The target was beta-phosphoglucomutase from Lentilactobacillus.

Target sequence: MTKFDDIKGFVFDLDGVITDTSVFHSQAWHQVADKVGAPWSQELEDGLKGISRMDSLEMILKAGNLSDKYTDEEKLTLQLKEYQLSQVS

Starting nanobody, numbered sequentially rather than by an antibody scheme: QVQLVESGGGLVQAGGSLRLSCAASGIIVGYYTMAWYRQDPGKQRALVARIFRSGSPDYDDSVKGRFTISRDNAKNTVHLQMNSLKPEDTAVYYCNAENIILDLDYWGQGTQVTVSS

Folding the sequences together gives this model.
Amino acid sequence: MTKFDDIKGFVFDLDGVITDTSVFHSQAWHQVADKVGAPWSQELEDGLKGISRMDSLEMILKAGNLSDKYTDEEKLTLQLKEYQLSQVS
Amino acid sequence: QVQLVESGGGLVQAGGSLRLSCAASGIIVGYYTMAWYRQDPGKQRALVARIFRSGSPDYDDSVKGRFTISRDNAKNTVHLQMNSLKPEDTAVYYCNAENIILDLDYWGQGTQVTVSS
Repeated sequence: MTKFDDIKGFVFDLDGVITDTSVFHSQAWHQVADKVGAPWSQELEDGLKGISRMDSLEMILKAGNLSDKYTDEEKLTLQLKEYQLSQVS
Repeated sequence: QVQLVESGGGLVQAGGSLRLSCAASGIIVGYYTMAWYRQDPGKQRALVARIFRSGSPDYDDSVKGRFTISRDNAKNTVHLQMNSLKPEDTAVYYCNAENIILDLDYWGQGTQVTVSS
């Protein structure tokens, strides 16, 4: 059952065309980075591919020198915001 | 019901100082990330300084060492001490309160800061 988790970033749309869902996650993380005031770069974007939502947020916060600025509840909220944003394709 | 009222702006000579104040009502400042933004004509508001719920500050690079944000929970106020002012600091300054958990975002009406050379 875990094999599906190893195949990330692709889904078929209604016409059967493969859609790269990693683009939606990258766009969602970019919006989160903008919200918290963390700088966005190609290096950050590339580094977010294939890692957990929790690790992705920590990379973004580190890039903004924000790692110790948010509570755990706020960090959870930011991860949920990314999830919500990534579901709007 | 929620109101943020800025004060302390004005005209000052380069090298001078101003202290901006933000008086909050309808919220408790300690539950928010409080911030000061500036707006130049024709531009979007830009973050100048913020103080997180923990009390930890964060500053734009252009103001580090010159500006200090502080919060007084007992008085429900936030301040921006602006030292070594430059003509480039001329802008309208806004107080902002954000709670990301509740998805709340409040703004004041702004106070003009003008720094003459």

All the structures and binding effects here came from computation, and none was measured.

The first mutant changed S to T at binder position 56, in CDR2, where the serine hydrogen-bonded to the target's K69. Predicted binding was weaker than for the starting design, which remained the current lead. The mutant could not be placed reliably on the target. Threonine keeps the hydroxyl, so its branching methyl group may have been the awkward part.

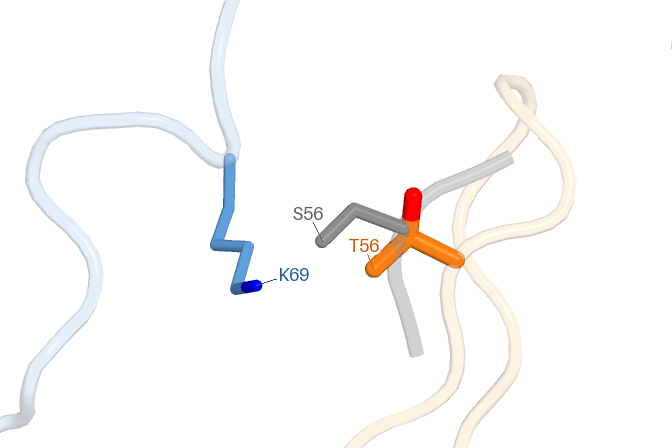
S to T at position 56 beside target K69, with the old side chain in gray, the new one in orange and target residues in blue. Each close-up shows one of several predicted models, with close polar atoms joined by dashes; a bond that most other predictions lack is treated as absent in the text.

Next came F to M at position 52, also in CDR2. The phenylalanine rested against the target's L66, K69 and Y70. When binding was modelled, the result was a large loss relative to the current lead. No dependable bound structure emerged. Methionine is hydrophobic too, but a flexible chain probably cannot stand in for a flat, rigid ring.

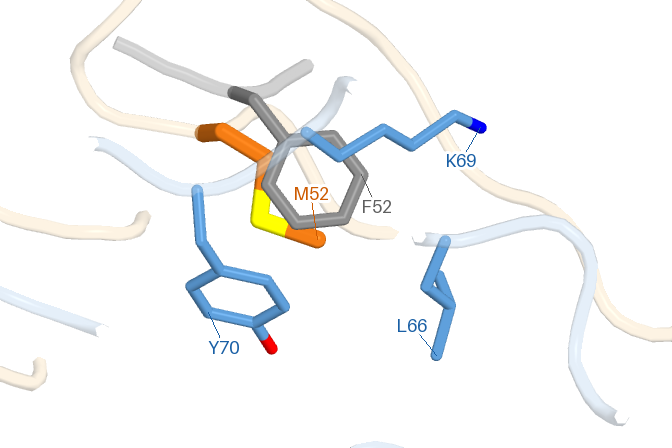
F to M at position 52, with target L66, K69 and Y70.

The mutation R to K at position 50 replaced a CDR2 arginine that hydrogen-bonded to the backbone of target V36. Checked computationally, it looked like a major downgrade. Its position on the target was uncertain. Lysine preserves the positive charge, which suggests that arginine's reach or its broad hydrogen-bonding tip mattered.

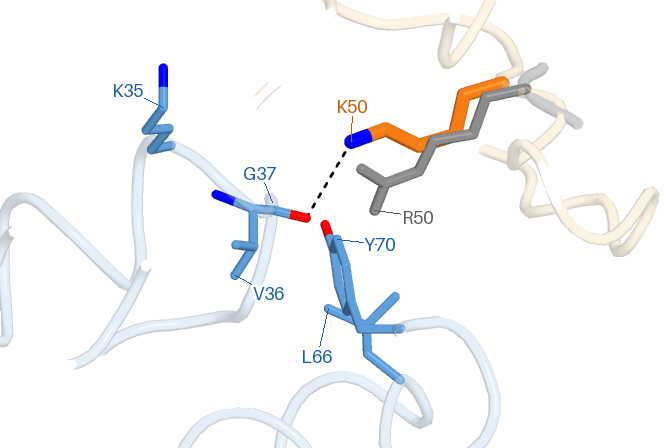
R to K at position 50, with target K35, V36, G37, L66 and Y70.

At CDR2 position 58, D to E lengthened a side chain that only grazed the target's L66. In the model, this left the binder worse at binding. There was no trustworthy complex to inspect, and so faint an original contact does not explain the loss.

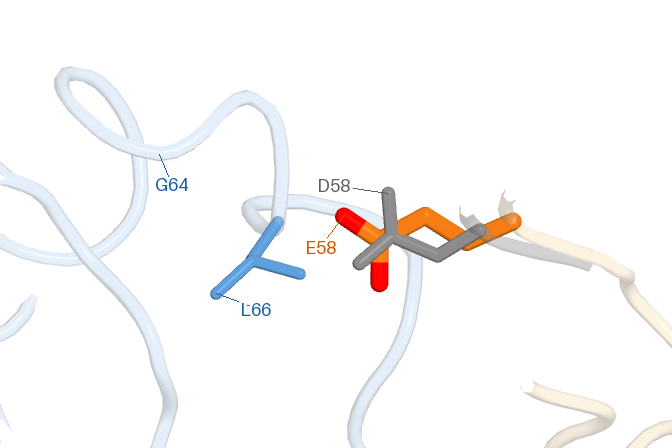
D to E at position 58, with target G64 and L66.

Another CDR2 mutant changed S to N at position 54, where the serine just brushed target K69. The prediction was that the target would find it a tighter partner, and it became the current lead. N54 hydrogen-bonded to the backbone of target D68. The longer amide side chain likely reached a loop backbone that serine could not.

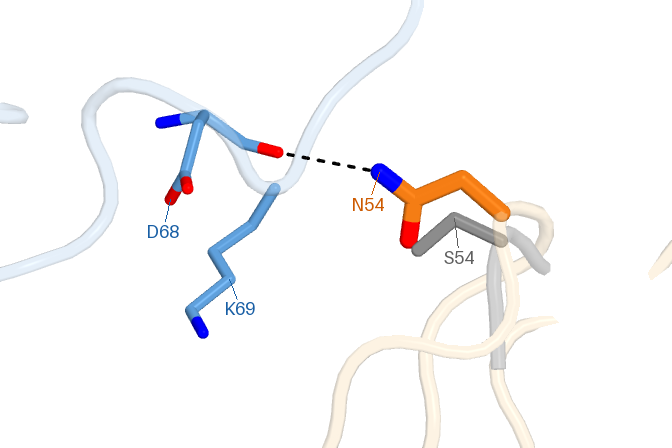
S to N at position 54, with target D68 and K69.

In CDR1, T to I at position 33 replaced a threonine in marginal contact with target E74. The resulting nanobody was computed to bind more tightly, and it took over as the current lead, carrying both N54 and I33. The isoleucine settled against target Y70. Nearby, the binder's R50 gained a hydrogen bond to Y70, and its I100 traded contact with E74 for T77. Swapping a hydroxyl for more hydrocarbon plausibly gave the tyrosine ring a better neighbor.

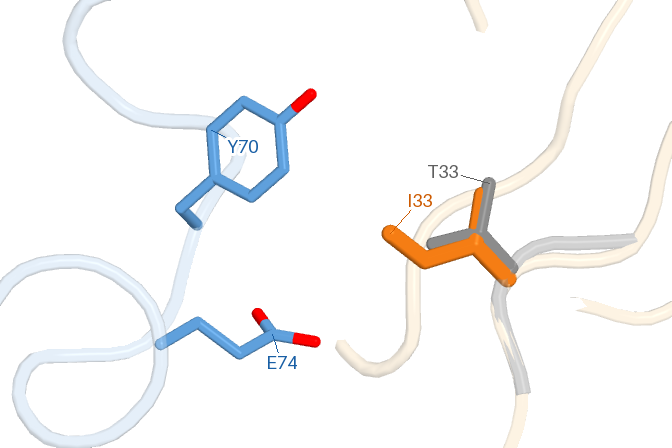
T to I at position 33, with target Y70 and E74.

The next mutant combined F to V at position 52, R to G at 53, N to R at 54 and I to L at 100. On the target, F52 covered L66, K69 and Y70, while R53, originally salt-bridged to E74, now only skimmed it. N54 bonded to the D68 backbone, and I100, in CDR3, lay against Y70, T77 and L78. Predicted binding fell far below that of the current lead. No convincing complex formed. Losing the ring at 52 is a reasonable suspect, but the mutations cannot be judged separately.

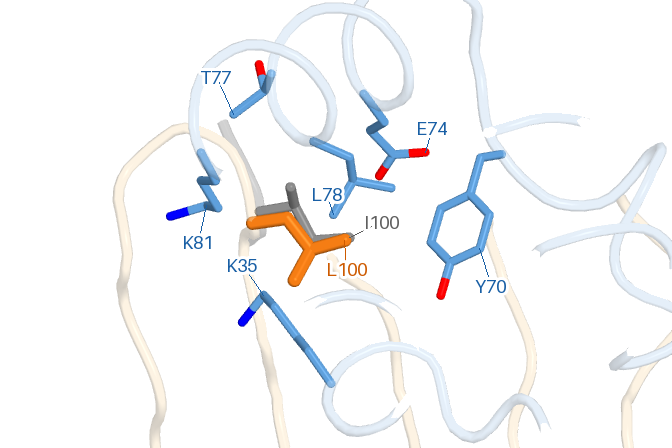
I to L at position 100, laid onto the earlier design's pose, with target K35, Y70, E74, T77, L78 and K81.

Another set made I to P at position 28, G to S at 30, S to K at 56 and E to L at 98. The first two, in CDR1, had no lasting contact with the target. S56 hydrogen-bonded to target K69, and E98, in CDR3, formed a salt bridge with target K35. Modelled binding showed a gain, and all four mutations entered the current lead.

K56 lay along the target's D68 and K69 and formed a salt bridge with D68. L98 kept only a glancing contact with K35, P28 and S30 stayed out of steady contact, and the binder's P57 lost its backbone hydrogen bond to K69. Lysine's long, unbranched chain and positive tip seem suited to this loop, though no mutant isolated its contribution.

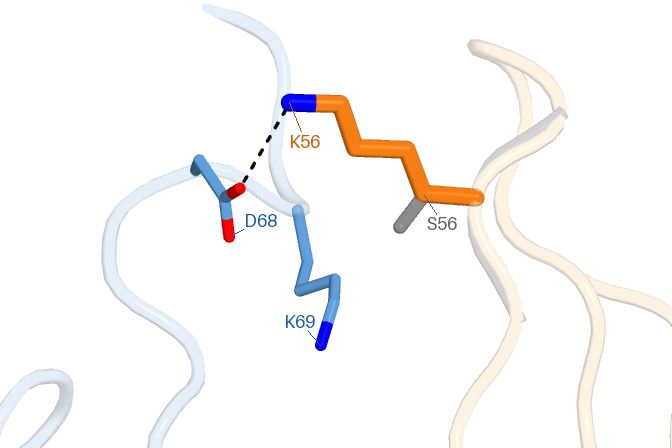
S to K at position 56, with target D68 and K69.

Then came R to V at position 50, replacing the arginine that bonded to the backbone of target V36. In silico, this looked like a steep downgrade from the current lead. Its binding arrangement was unresolved. Valine is short and has no side-chain hydrogen-bond donor, so it presumably could not replace that link.

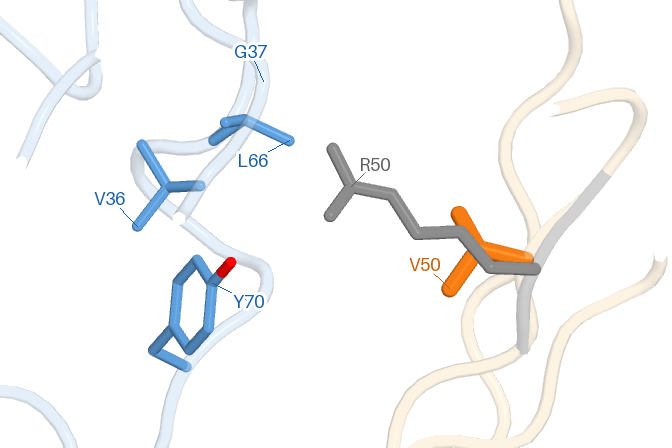
R to V at position 50, laid onto the earlier design's pose, with target V36, G37, L66 and Y70.

The mutation F to W at position 52 enlarged the ring that met the target's L66, K69 and Y70. It appeared to leave the modelled binder much worse at binding. No reliable placement was found. Being aromatic was apparently not enough, and tryptophan may be too bulky for the space.

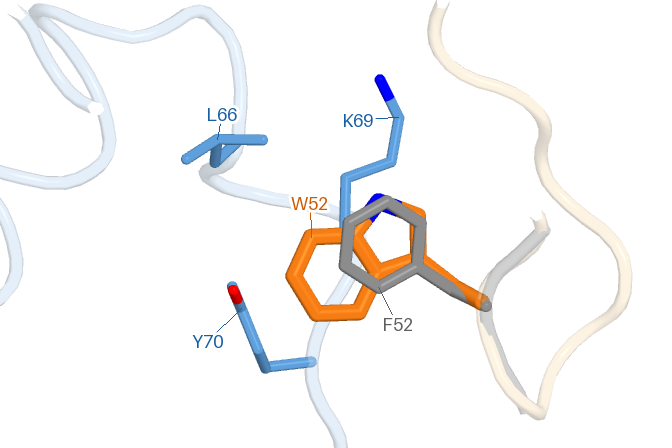
F to W at position 52, laid onto the earlier design's pose, with target L66, K69 and Y70.

One mutant brought together I to V at position 33, R to P at 50, N to S at 54 and I to H at 101. I33 had leaned on target Y70, R50 and N54 had bonded to the backbones of V36 and D68, and I101, in CDR3, had sat against E73 and E74. It was predicted to be a far looser partner than the current lead. The model could not settle on a complex. Removing both side chains that bonded to the target's backbone could account for this, although the blame cannot be divided.

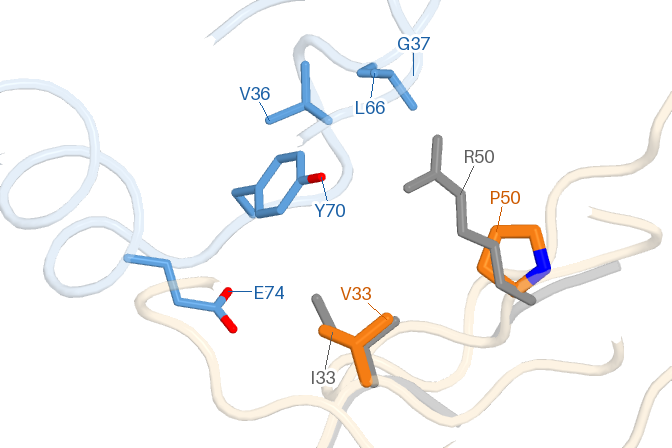
R to P at position 50 and I to V at 33, laid onto the earlier design's pose, with target V36, G37, L66, Y70 and E74.

With F to S at position 52, a small polar side chain replaced the ring against target L66, K69 and Y70. The computed result was a much looser binder than the current lead. It had no well-defined place on the target, probably because serine leaves most of that nonpolar surface uncovered.

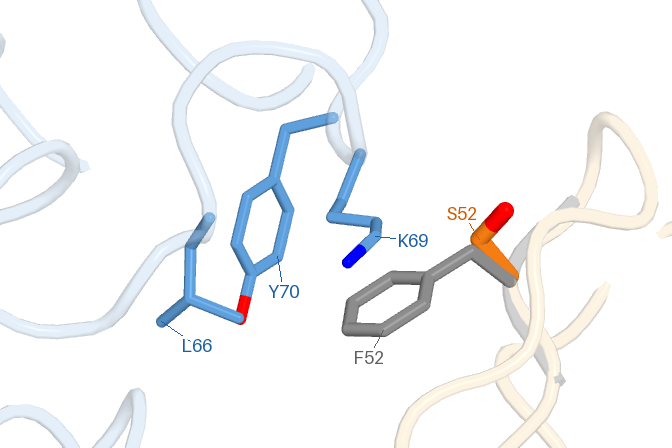
F to S at position 52, laid onto the earlier design's pose, with target L66, K69 and Y70.

In CDR3, I to R at position 100 changed the residue nestled among the target's Y70, T77 and L78. Predicted binding strength was far lower than for the current lead. The bound structure was too uncertain to read. A long, charged side chain likely fits poorly in this largely hydrophobic patch, even with acidic E74 nearby.

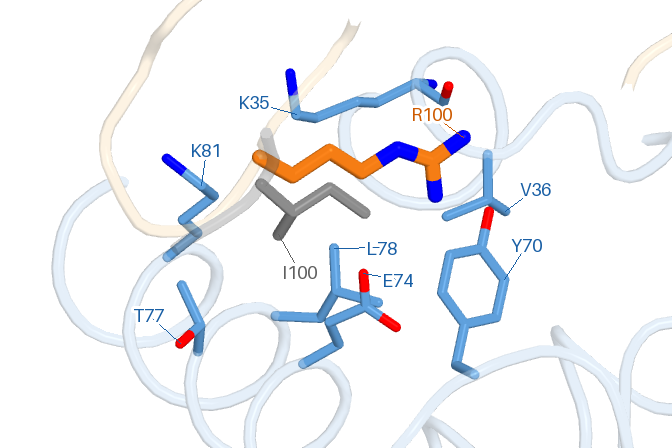
I to R at position 100, laid onto the earlier design's pose, with target K35, V36, Y70, E74, T77, L78 and K81.

The mutation F to H at position 52 put a different ring next to target L66, K69 and Y70. Its modelled binding showed a heavy loss against the current lead. No credible complex resulted. Histidine is flat but smaller and more polar, so the site seems to need phenylalanine's shape and hydrophobicity together.

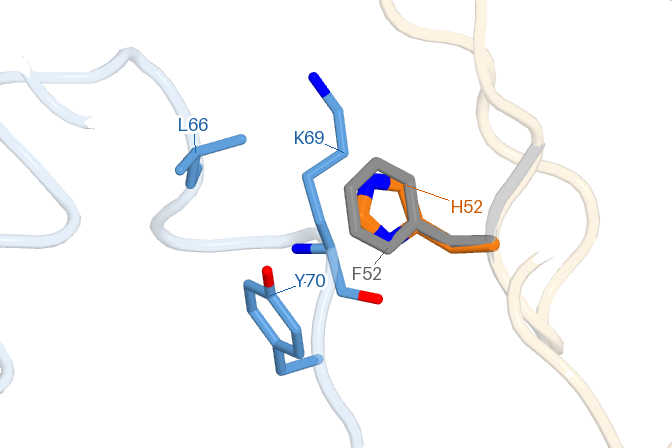
F to H at position 52, laid onto the earlier design's pose, with target L66, K69 and Y70.

At position 58, D to N removed the charge from a residue that now lightly touched target L66 and K69. The calculation made it a large downgrade from the current lead. N58 held no consistent target contact, while the binder's R53 regained its salt bridge with E74. These contacts do not explain the drop. Since glutamate had also fared worse, aspartate's length and charge may both matter, perhaps in supporting the binder's own structure.

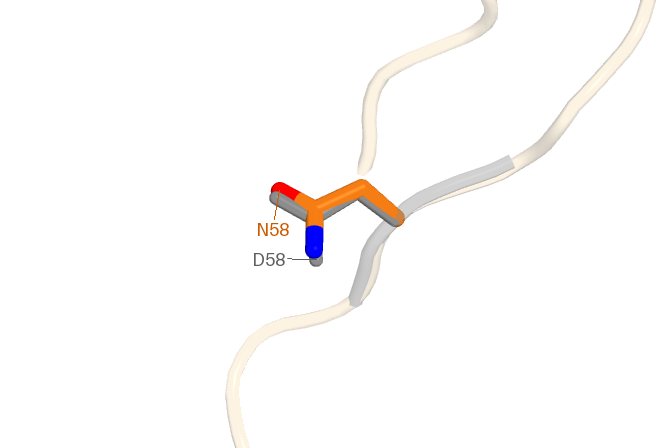
D to N at position 58, with the old binder laid onto the new pose and no target residue close enough to draw.

A further mutant combined I to K at position 33, R to L at 50, F to W at 52 and D to G at 58. On the target, I33 met Y70, R50 bonded to the V36 backbone, F52 covered L66, K69 and Y70, and D58 grazed L66 and K69. In the model, it bound far worse than the current lead. Its placement was unreliable. Tryptophan at 52 had already been costly alone, but each mutation's share here is unknown.

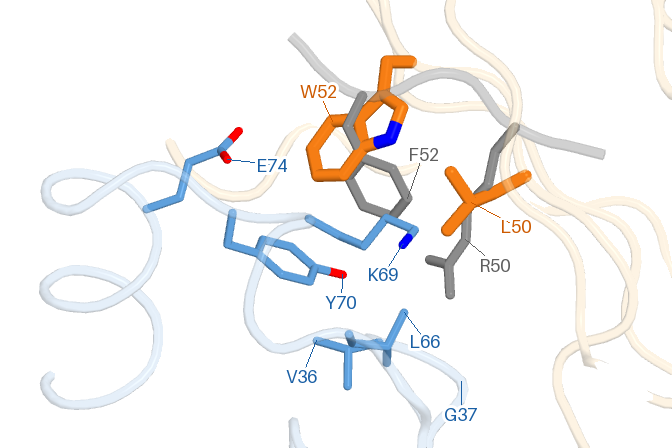
F to W at position 52 and R to L at 50, with target V36, G37, L66, K69, Y70 and E74.

The best design overall was the lead carrying P28, S30, I33, N54, K56 and L98. It was predicted to bind far better than the starting nanobody, with moderate confidence in its interface.

Final sequence: QVQLVESGGGLVQAGGSLRLSCAASGIPVSYYIMAWYRQDPGKQRALVARIFRNGKPDYDDSVKGRFTISRDNAKNTVHLQMNSLKPEDTAVYYCNALNIILDLDYWGQGTQVTVSS

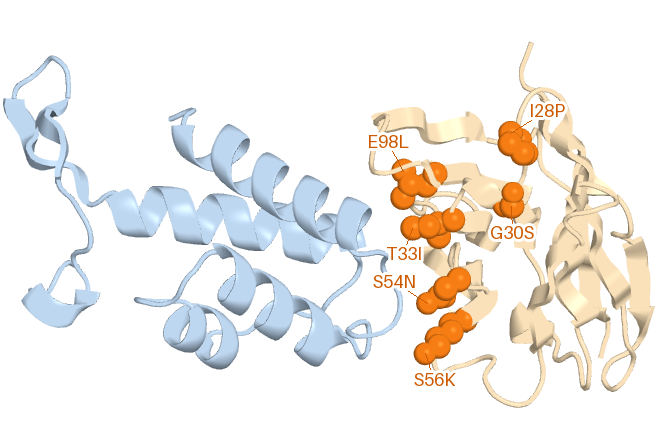
The final complex, with the target in pale blue, the binder in pale orange and side chains that differ from the start as orange spheres.

For this target, the predictions favored hydrophobic cover around Y70: phenylalanine at binder position 52 against L66, K69 and Y70, isoleucine at 33 against Y70, and isoleucine at 100 against Y70, T77 and L78. They also favored side chains that hydrogen-bond to the target's backbone, with arginine at 50 reaching V36 and asparagine at 54 reaching D68. Lysine at 56 paired with D68, though it was only tested alongside other mutations. The binder's I101 against E73 and E74, and its D103 salt bridge to K81, completed the interface, but neither was probed alone.

The predictions argued against replacing F52 or R50, even with similar residues, and against arginine at 100 or threonine at 56. They also favored keeping D58, despite how little of the target it touched.